# Reshaping a minibinder, swap by swap

Our target was a 2'-5' RNA ligase family protein from Actinomycetes.

Target sequence: MVADSQLVEAAHIWHVTLTVTGAPVGEPEIRAALERLSHEHPFPLSGRFAVDRAEVRYREEAVDMPTALGLAVQPWAEHRESARLPPWEPVGIEVISQDTFHRRGRLHNEQPGPLAAGRLLPF

Starting binder: GPYIIEIDIDKDSKGLADAAKRLRRILYELPGHGIRYVVIEAESEEELEEILEKLEEIARRRRQ

Backbone model:
């Protein structure tokens, strides 16, 4: 067997929180936009929203955390037209390992791990 | 486990000022111009350096 990209660079699951802000839009508009974004992402997306801010949480598959962070800066802009996202801008990024997410999940258990993904709730 | 590190890109915090400057440059190259903070994990300053070096490499590849 020869090591190749599948064997050497196995992907891991990273938990990303992307925070975006911008000019106010209606809550039904932002909720629908986030639902469309969720359908375009390979893993369930969850988060919280308001008229001028959203926290979007999702899993990202990447070989390491720096790669996951590099991917995490892109989704809002990349999906802006297809998901009809408001022209908001990212202002914060969190990338943590799946182990850390599980360790912290008890404290923030309203959104436990990947199993509770897919919930979109107002702030 | 690893420590959670919050890096405020605009703040001058001791021990993290270099990281903040490098992240600002990295995020500019990775169309992250408005980002003010990054939260990541690292167990040591050495691991943080390795993370930043990898991010810089990723940003360089994007310029291709």

Every structure and every rise or fall in binding was a computed prediction, unchecked by experiment.

## 1. Positions 35 and 41

The first mutant changed the binder's I to Y at position 35 and E to H at position 41. I35, in a loop, had rested against the target's P90, V91 and I93; E41, on the second strand, had hydrogen-bonded to its S97 and T100.

Computed binding fell steeply. No reliable complex emerged, so neither swap could be singled out.

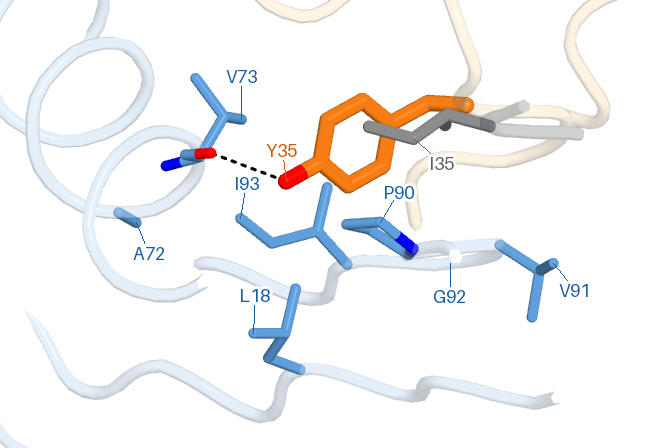
I to Y at position 35, old side chain gray and new orange, with target residues including P90, V91 and I93 in blue. Only one of the repeated predictions is pictured each time, with dashes for its possible hydrogen bonds; a bond that most other predictions lack is treated as absent in the text.

## 2. Positions 2 and 30

Next came loop swaps: P to E at position 2 and L to Y at position 30. P2 had grazed the target's T100 and R103, and L30 its G70 and V73.

Predicted binding held about level, and the baseline stayed. E2 formed a salt bridge with target R104 and Y30 settled against G70 and V73, without evident benefit.

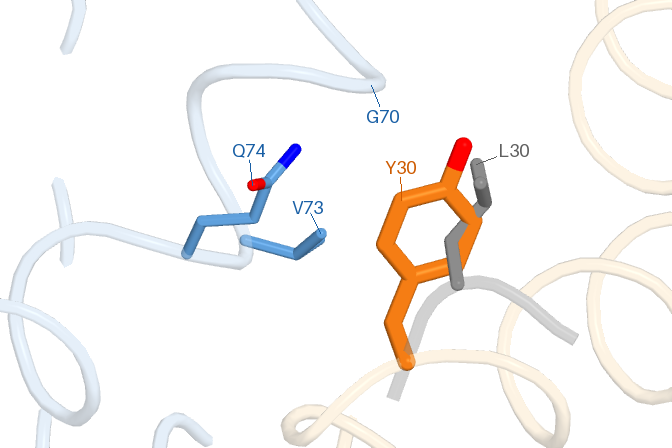
L to Y at position 30, with target G70, V73 and Q74.

## 3. Positions 4 and 58

Here we had I to T at position 4 and I to H at position 58. I4 had skimmed the target, while I58, on the second helix, had leaned on its P66 and T67.

Computed binding went down. T4 hydrogen-bonded to target R104, but H58 kept only P66. Losing hydrophobic bulk at either position may have outweighed that bond.

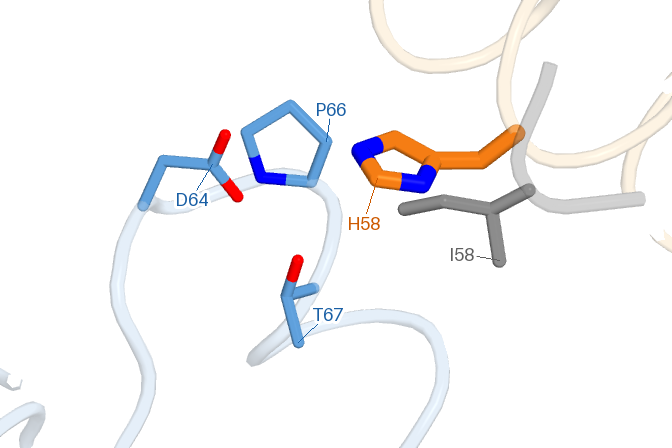
I to H at position 58, with target D64, P66 and T67.

## 4. Positions 35 and 54

This mutant paired I to F at position 35, beside target P90, with K to R at position 54, where lysine had formed a salt bridge with target D64.

The prediction hardly moved, and neither swap was kept. F35 reached the target's L18 and V73; R54 preserved the bridge and hydrogen-bonded to T67. Again, added contacts brought no clear advantage.

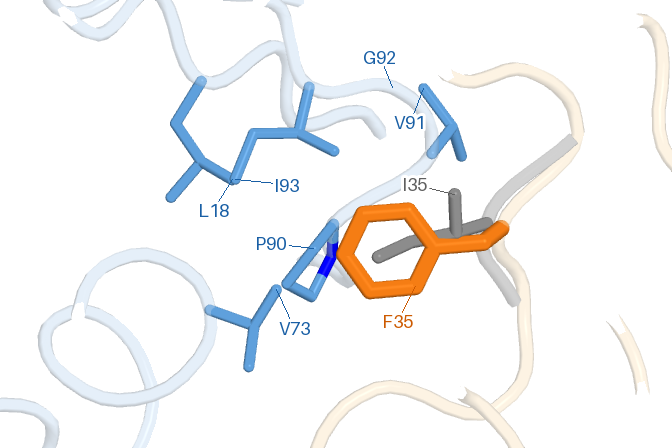
I to F at position 35, with target L18, V73 and P90.

## 5. Positions 39 and 55

Then came V to I at position 39 and L to D at position 55. V39 had paired its backbone with the target's I93 and V95; helical L55 had covered its P66 and L69.

The predicted loss was large. I39 preserved the pairing, but D55 lost L69. A charge on that hydrophobic patch seemed the likelier cause.

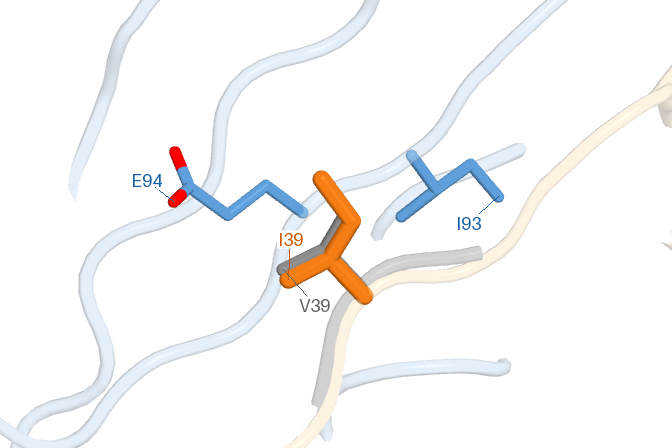
V to I at position 39, with target I93 and E94.

## 6. Positions 35 and 39

The swaps were I to Q at position 35 and V to H at position 39. Both old residues had lain along the target strand spanning P90 to V95.

Computed binding dropped sharply, leaving no trustworthy arrangement to inspect. Perhaps one or both sites needed a more hydrophobic side chain.

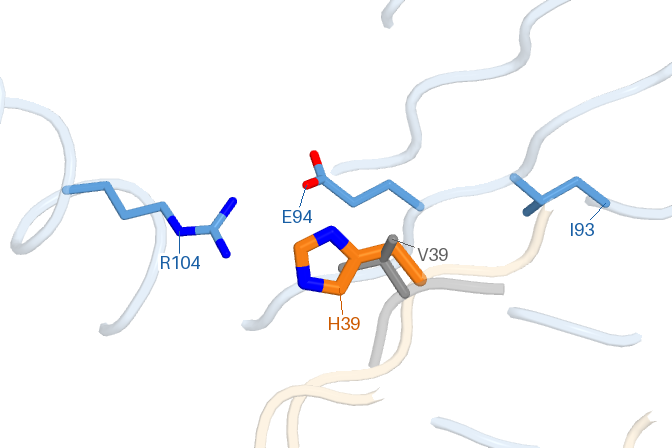
V to H at position 39, with target I93, E94 and R104.

## 7. Positions 35 and 39

Along that same target strand, we next saw I to Y at position 35 and V to I at position 39.

Computed binding went up, and this became the baseline. Y35 reached the target's L18 and G92, I39 kept valine's contacts, and binder V38 met target I93. The ring plausibly filled space better, though credit belonged to the pair. In hindsight, H41 looked the likelier problem in mutant 1.

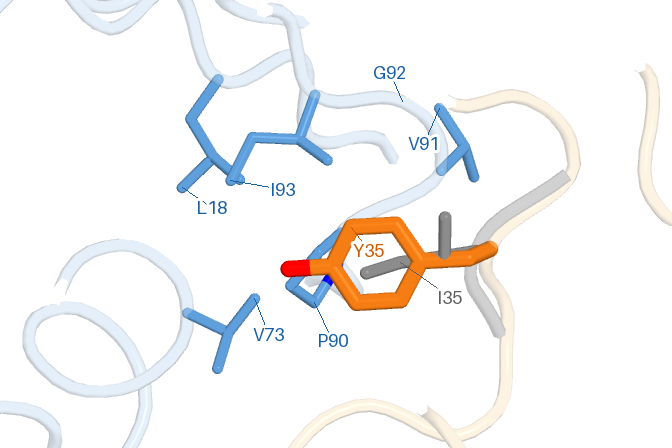
I to Y at position 35, with target L18, P90, G92 and I93.

## 8. Positions 35 and 39

Now came Y to A at position 35 and I to M at position 39. Y35 had touched the target's L18, P90, G92 and I93; the I39 side chain had touched E94.

A large predicted loss followed. A35 gained a backbone hydrogen bond to P90 but lost L18 and G92. M39 kept its predecessor's contacts, which pointed toward the missing ring.

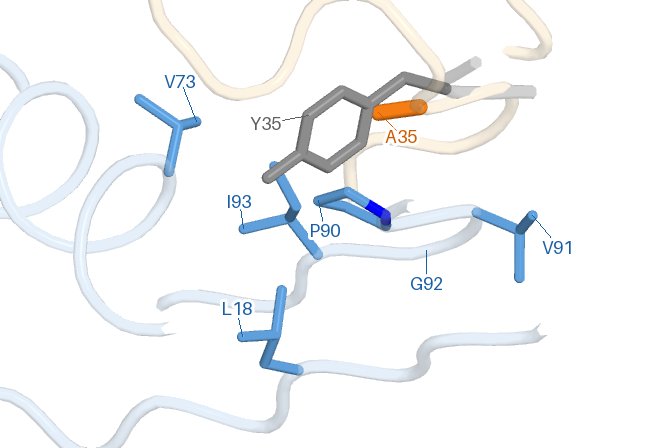
Y to A at position 35, with target L18, P90 and I93.

## 9. Positions 30 and 35

This mutant carried L to I at position 30 and Y to P at position 35. L30 had contacted target V73, and Y35 the patch around L18.

Computed binding went far down. I30 made no lasting contact, and P35 lost L18 and P90. Proline probably filled the site poorly and may have constrained the loop.

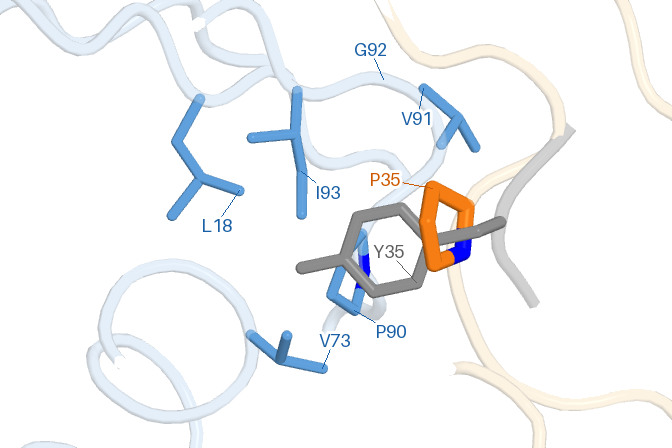
Y to P at position 35, with target L18, V91 and I93.

## 10. Positions 35 and 51

Y to A at position 35, again by target L18, came with I to V at position 51, which had sat against the target's M65 and P66.

The predicted loss was again large. V51 retained those neighbours, while A35 lost L18 and G92, and binder Y37 lost its hydrogen bond to target T19. The case for the ring grew stronger.

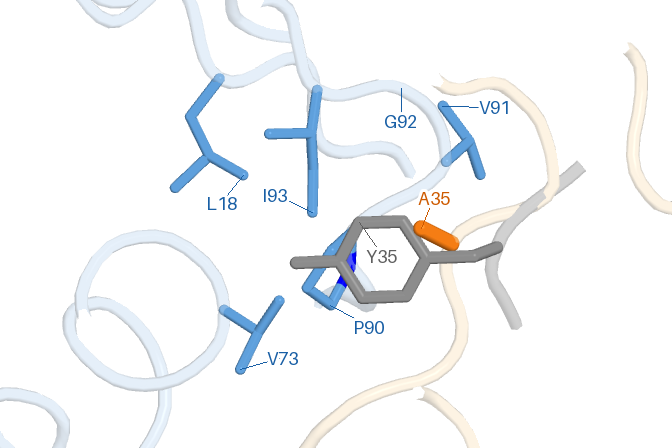
Y to A at position 35, with target L18, G92 and I93.

## 11. Positions 39 and 58

Next were I to Y at position 39 and I to N at position 58, whose side chains had met the target's E94 and P66, respectively.

Computed binding sank a long way. Y39 reached the target's I96 and R104, but N58 only brushed P66, and binder Y35 slipped off L18. Weaker helix packing or a crowded strand could have been responsible.

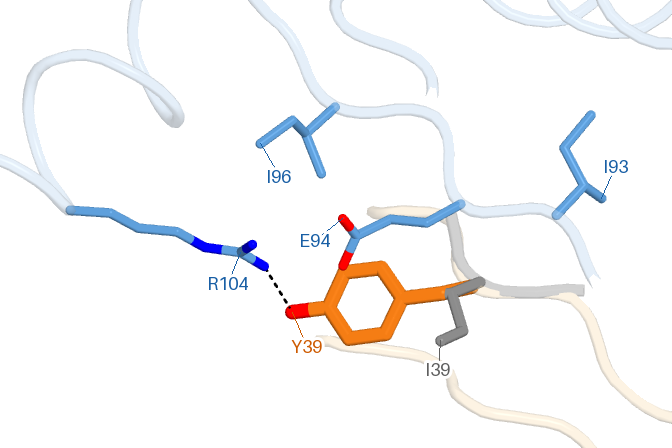
I to Y at position 39, with target E94, I96 and R104.

## 12. Positions 39 and 54

Here I to K at position 39, beside target E94, accompanied K to V at position 54, the salt-bridge partner of target D64.

The result was a predicted loss. V54 kept target P66 but could not pair with D64, and K39 formed no replacement bridge with E94. The missing charge pair was a plausible cause.

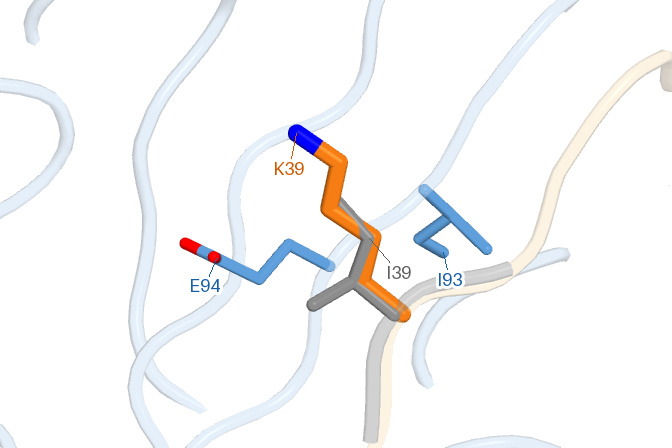
I to K at position 39, with target I93 and E94.

## 13. Positions 45 and 62

The second helix received E to D at position 45 and R to Y at position 62. E45 had lacked a stable target contact; R62 had hydrogen-bonded to the target's G70 backbone and touched Q74.

This gave a predicted gain and a new baseline. D45 remained uninvolved and Y62 merely grazed Q74, although binder Y35 added V91 packing and a backbone bond to target P90. The swapped residues' own contacts did not explain the gain.

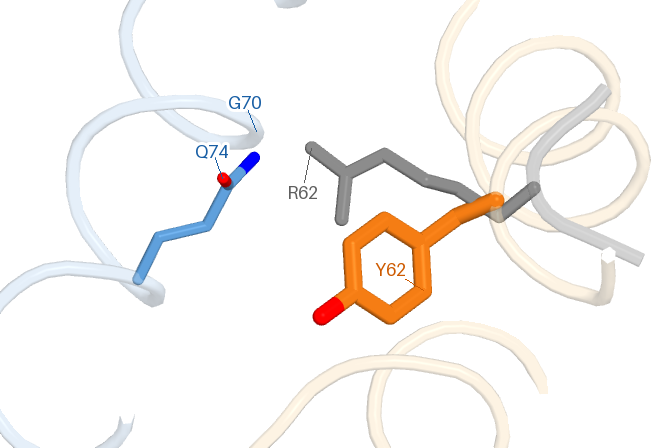
R to Y at position 62, with target G70 and Q74.

## 14. Positions 34 and 62

We then had G to P at position 34 and Y to R at position 62. G34 had lightly touched the target's P90 and V91, and Y62 its Q74.

Computed binding fell heavily. Both new residues made only glancing contact, and binder Y35 lost its backbone bond to P90. Proline may have distorted the loop, though arginine's return could also have contributed.

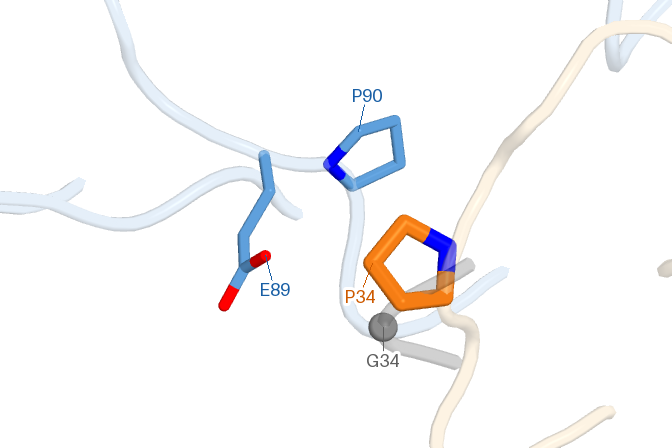
G to P at position 34, with target E89 and P90.

## 15. Positions 37 and 55

This pair was Y to L at position 37 and L to I at position 55. Y37 had hydrogen-bonded to the target's T19 and lain across V91 and G92; L55 had covered P66 and L69.

The predicted loss was severe, with no dependable placement of the binder. Removing tyrosine's ring and hydroxyl, or putting a beta-branched residue in the helix, might have explained it.

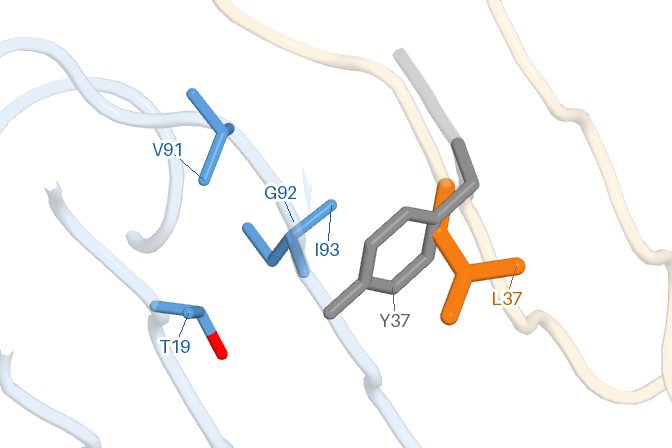
Y to L at position 37, with target T19, V91 and G92.

## 16. Positions 27 and 62

L to F at position 27, on the first helix, joined Y to R at position 62. L27 had scarcely reached the target's L69 and V73, and Y62 its Q74.

Computed binding went down, even though F27 packed against V73 and R62 against Q74. Binder Y35 lost target V91, but the contacts offered no clear explanation.

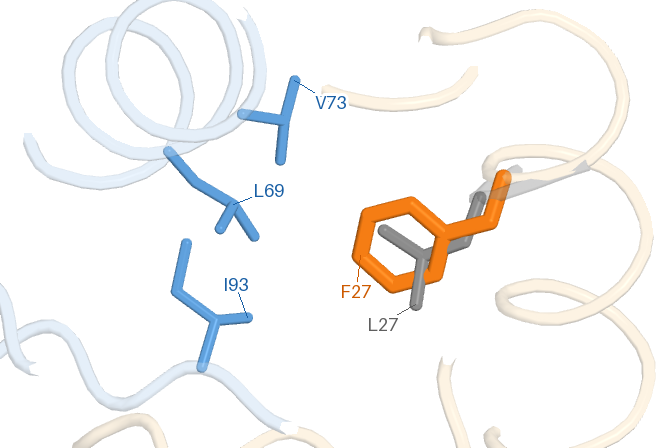
L to F at position 27, with target L69, V73 and I93.

## 17. Positions 37 and 40

The second strand took Y to T at position 37 and I to V at position 40. Y37 had engaged the target's T19, V91 and G92, and I40 its M65.

A large predicted loss resulted. T37 kept only the backbone pairing, while V40 held M65 and added L69. Strand pairing alone apparently could not replace tyrosine's side chain.

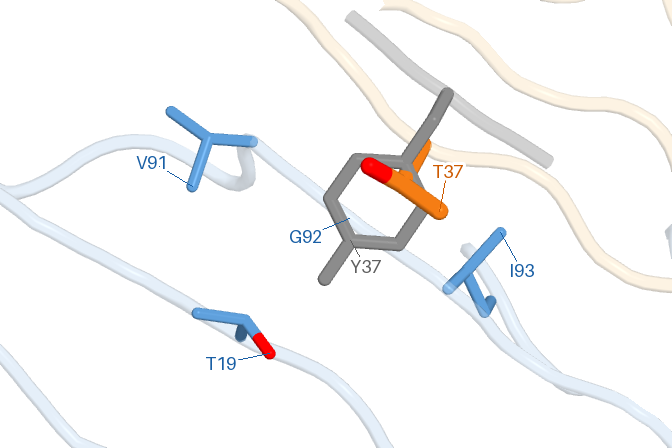
Y to T at position 37, with target T19, V91 and G92.

## 18. Positions 38 and 55

This mutant combined V to E at position 38 with L to V at position 55. V38 had touched the target's I93, and L55 its P66 and L69.

Computed binding plunged, and no credible complex was modelled. Glutamate probably suited those hydrophobic surroundings poorly, and the shorter valine may have left a gap.

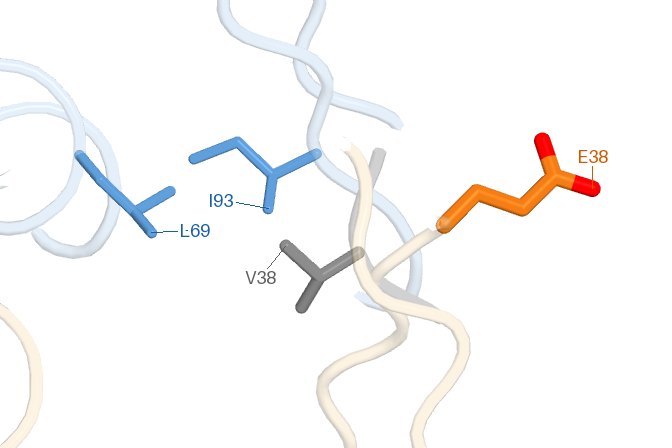
V to E at position 38, with target L69 and I93.

## What the predictions favored

The best design was mutant 13, carrying Y35, I39, D45 and Y62, with a large predicted gain over the start.

Final binder: GPYIIEIDIDKDSKGLADAAKRLRRILYELPGHGYRYVIIEAESDEELEEILEKLEEIARRYRQ

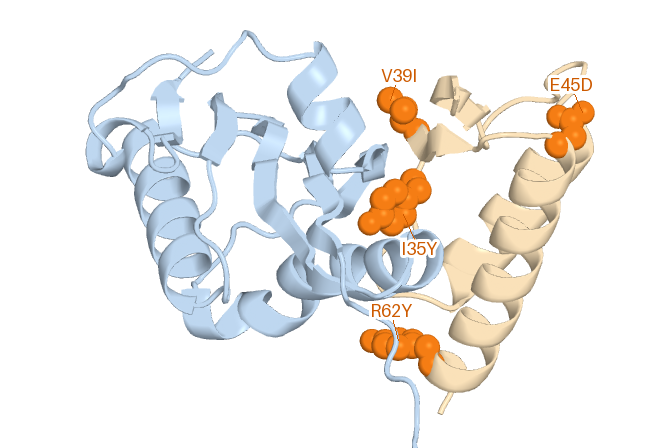
The final complex, target pale blue and binder pale orange, with side chains that differed from the start as orange spheres.

The predictions favored a binder whose residues 36, 37 and 39 paired their backbones with the target's V91, I93 and V95. Around that pairing, they preferred tyrosine at 35 reaching target L18, tyrosine at 37 bonding to target T19, and branched hydrophobic residues at 38 through 40. Binder E41 supplied hydrogen bonds to the target's S97 and T100.

On the binder's helix, they favored hydrophobic I51, L55 and I58 over the target's M65, P66 and L69, with a positive residue at 54 facing D64. D45 and Y62 were favored together, for unclear reasons.

Because swaps came in pairs, the cautions remained inferences: the predictions leaned against removing the rings at 35 or 37, placing proline at 34 or 35, adding negative charge at 38 or 55, and making 58 polar.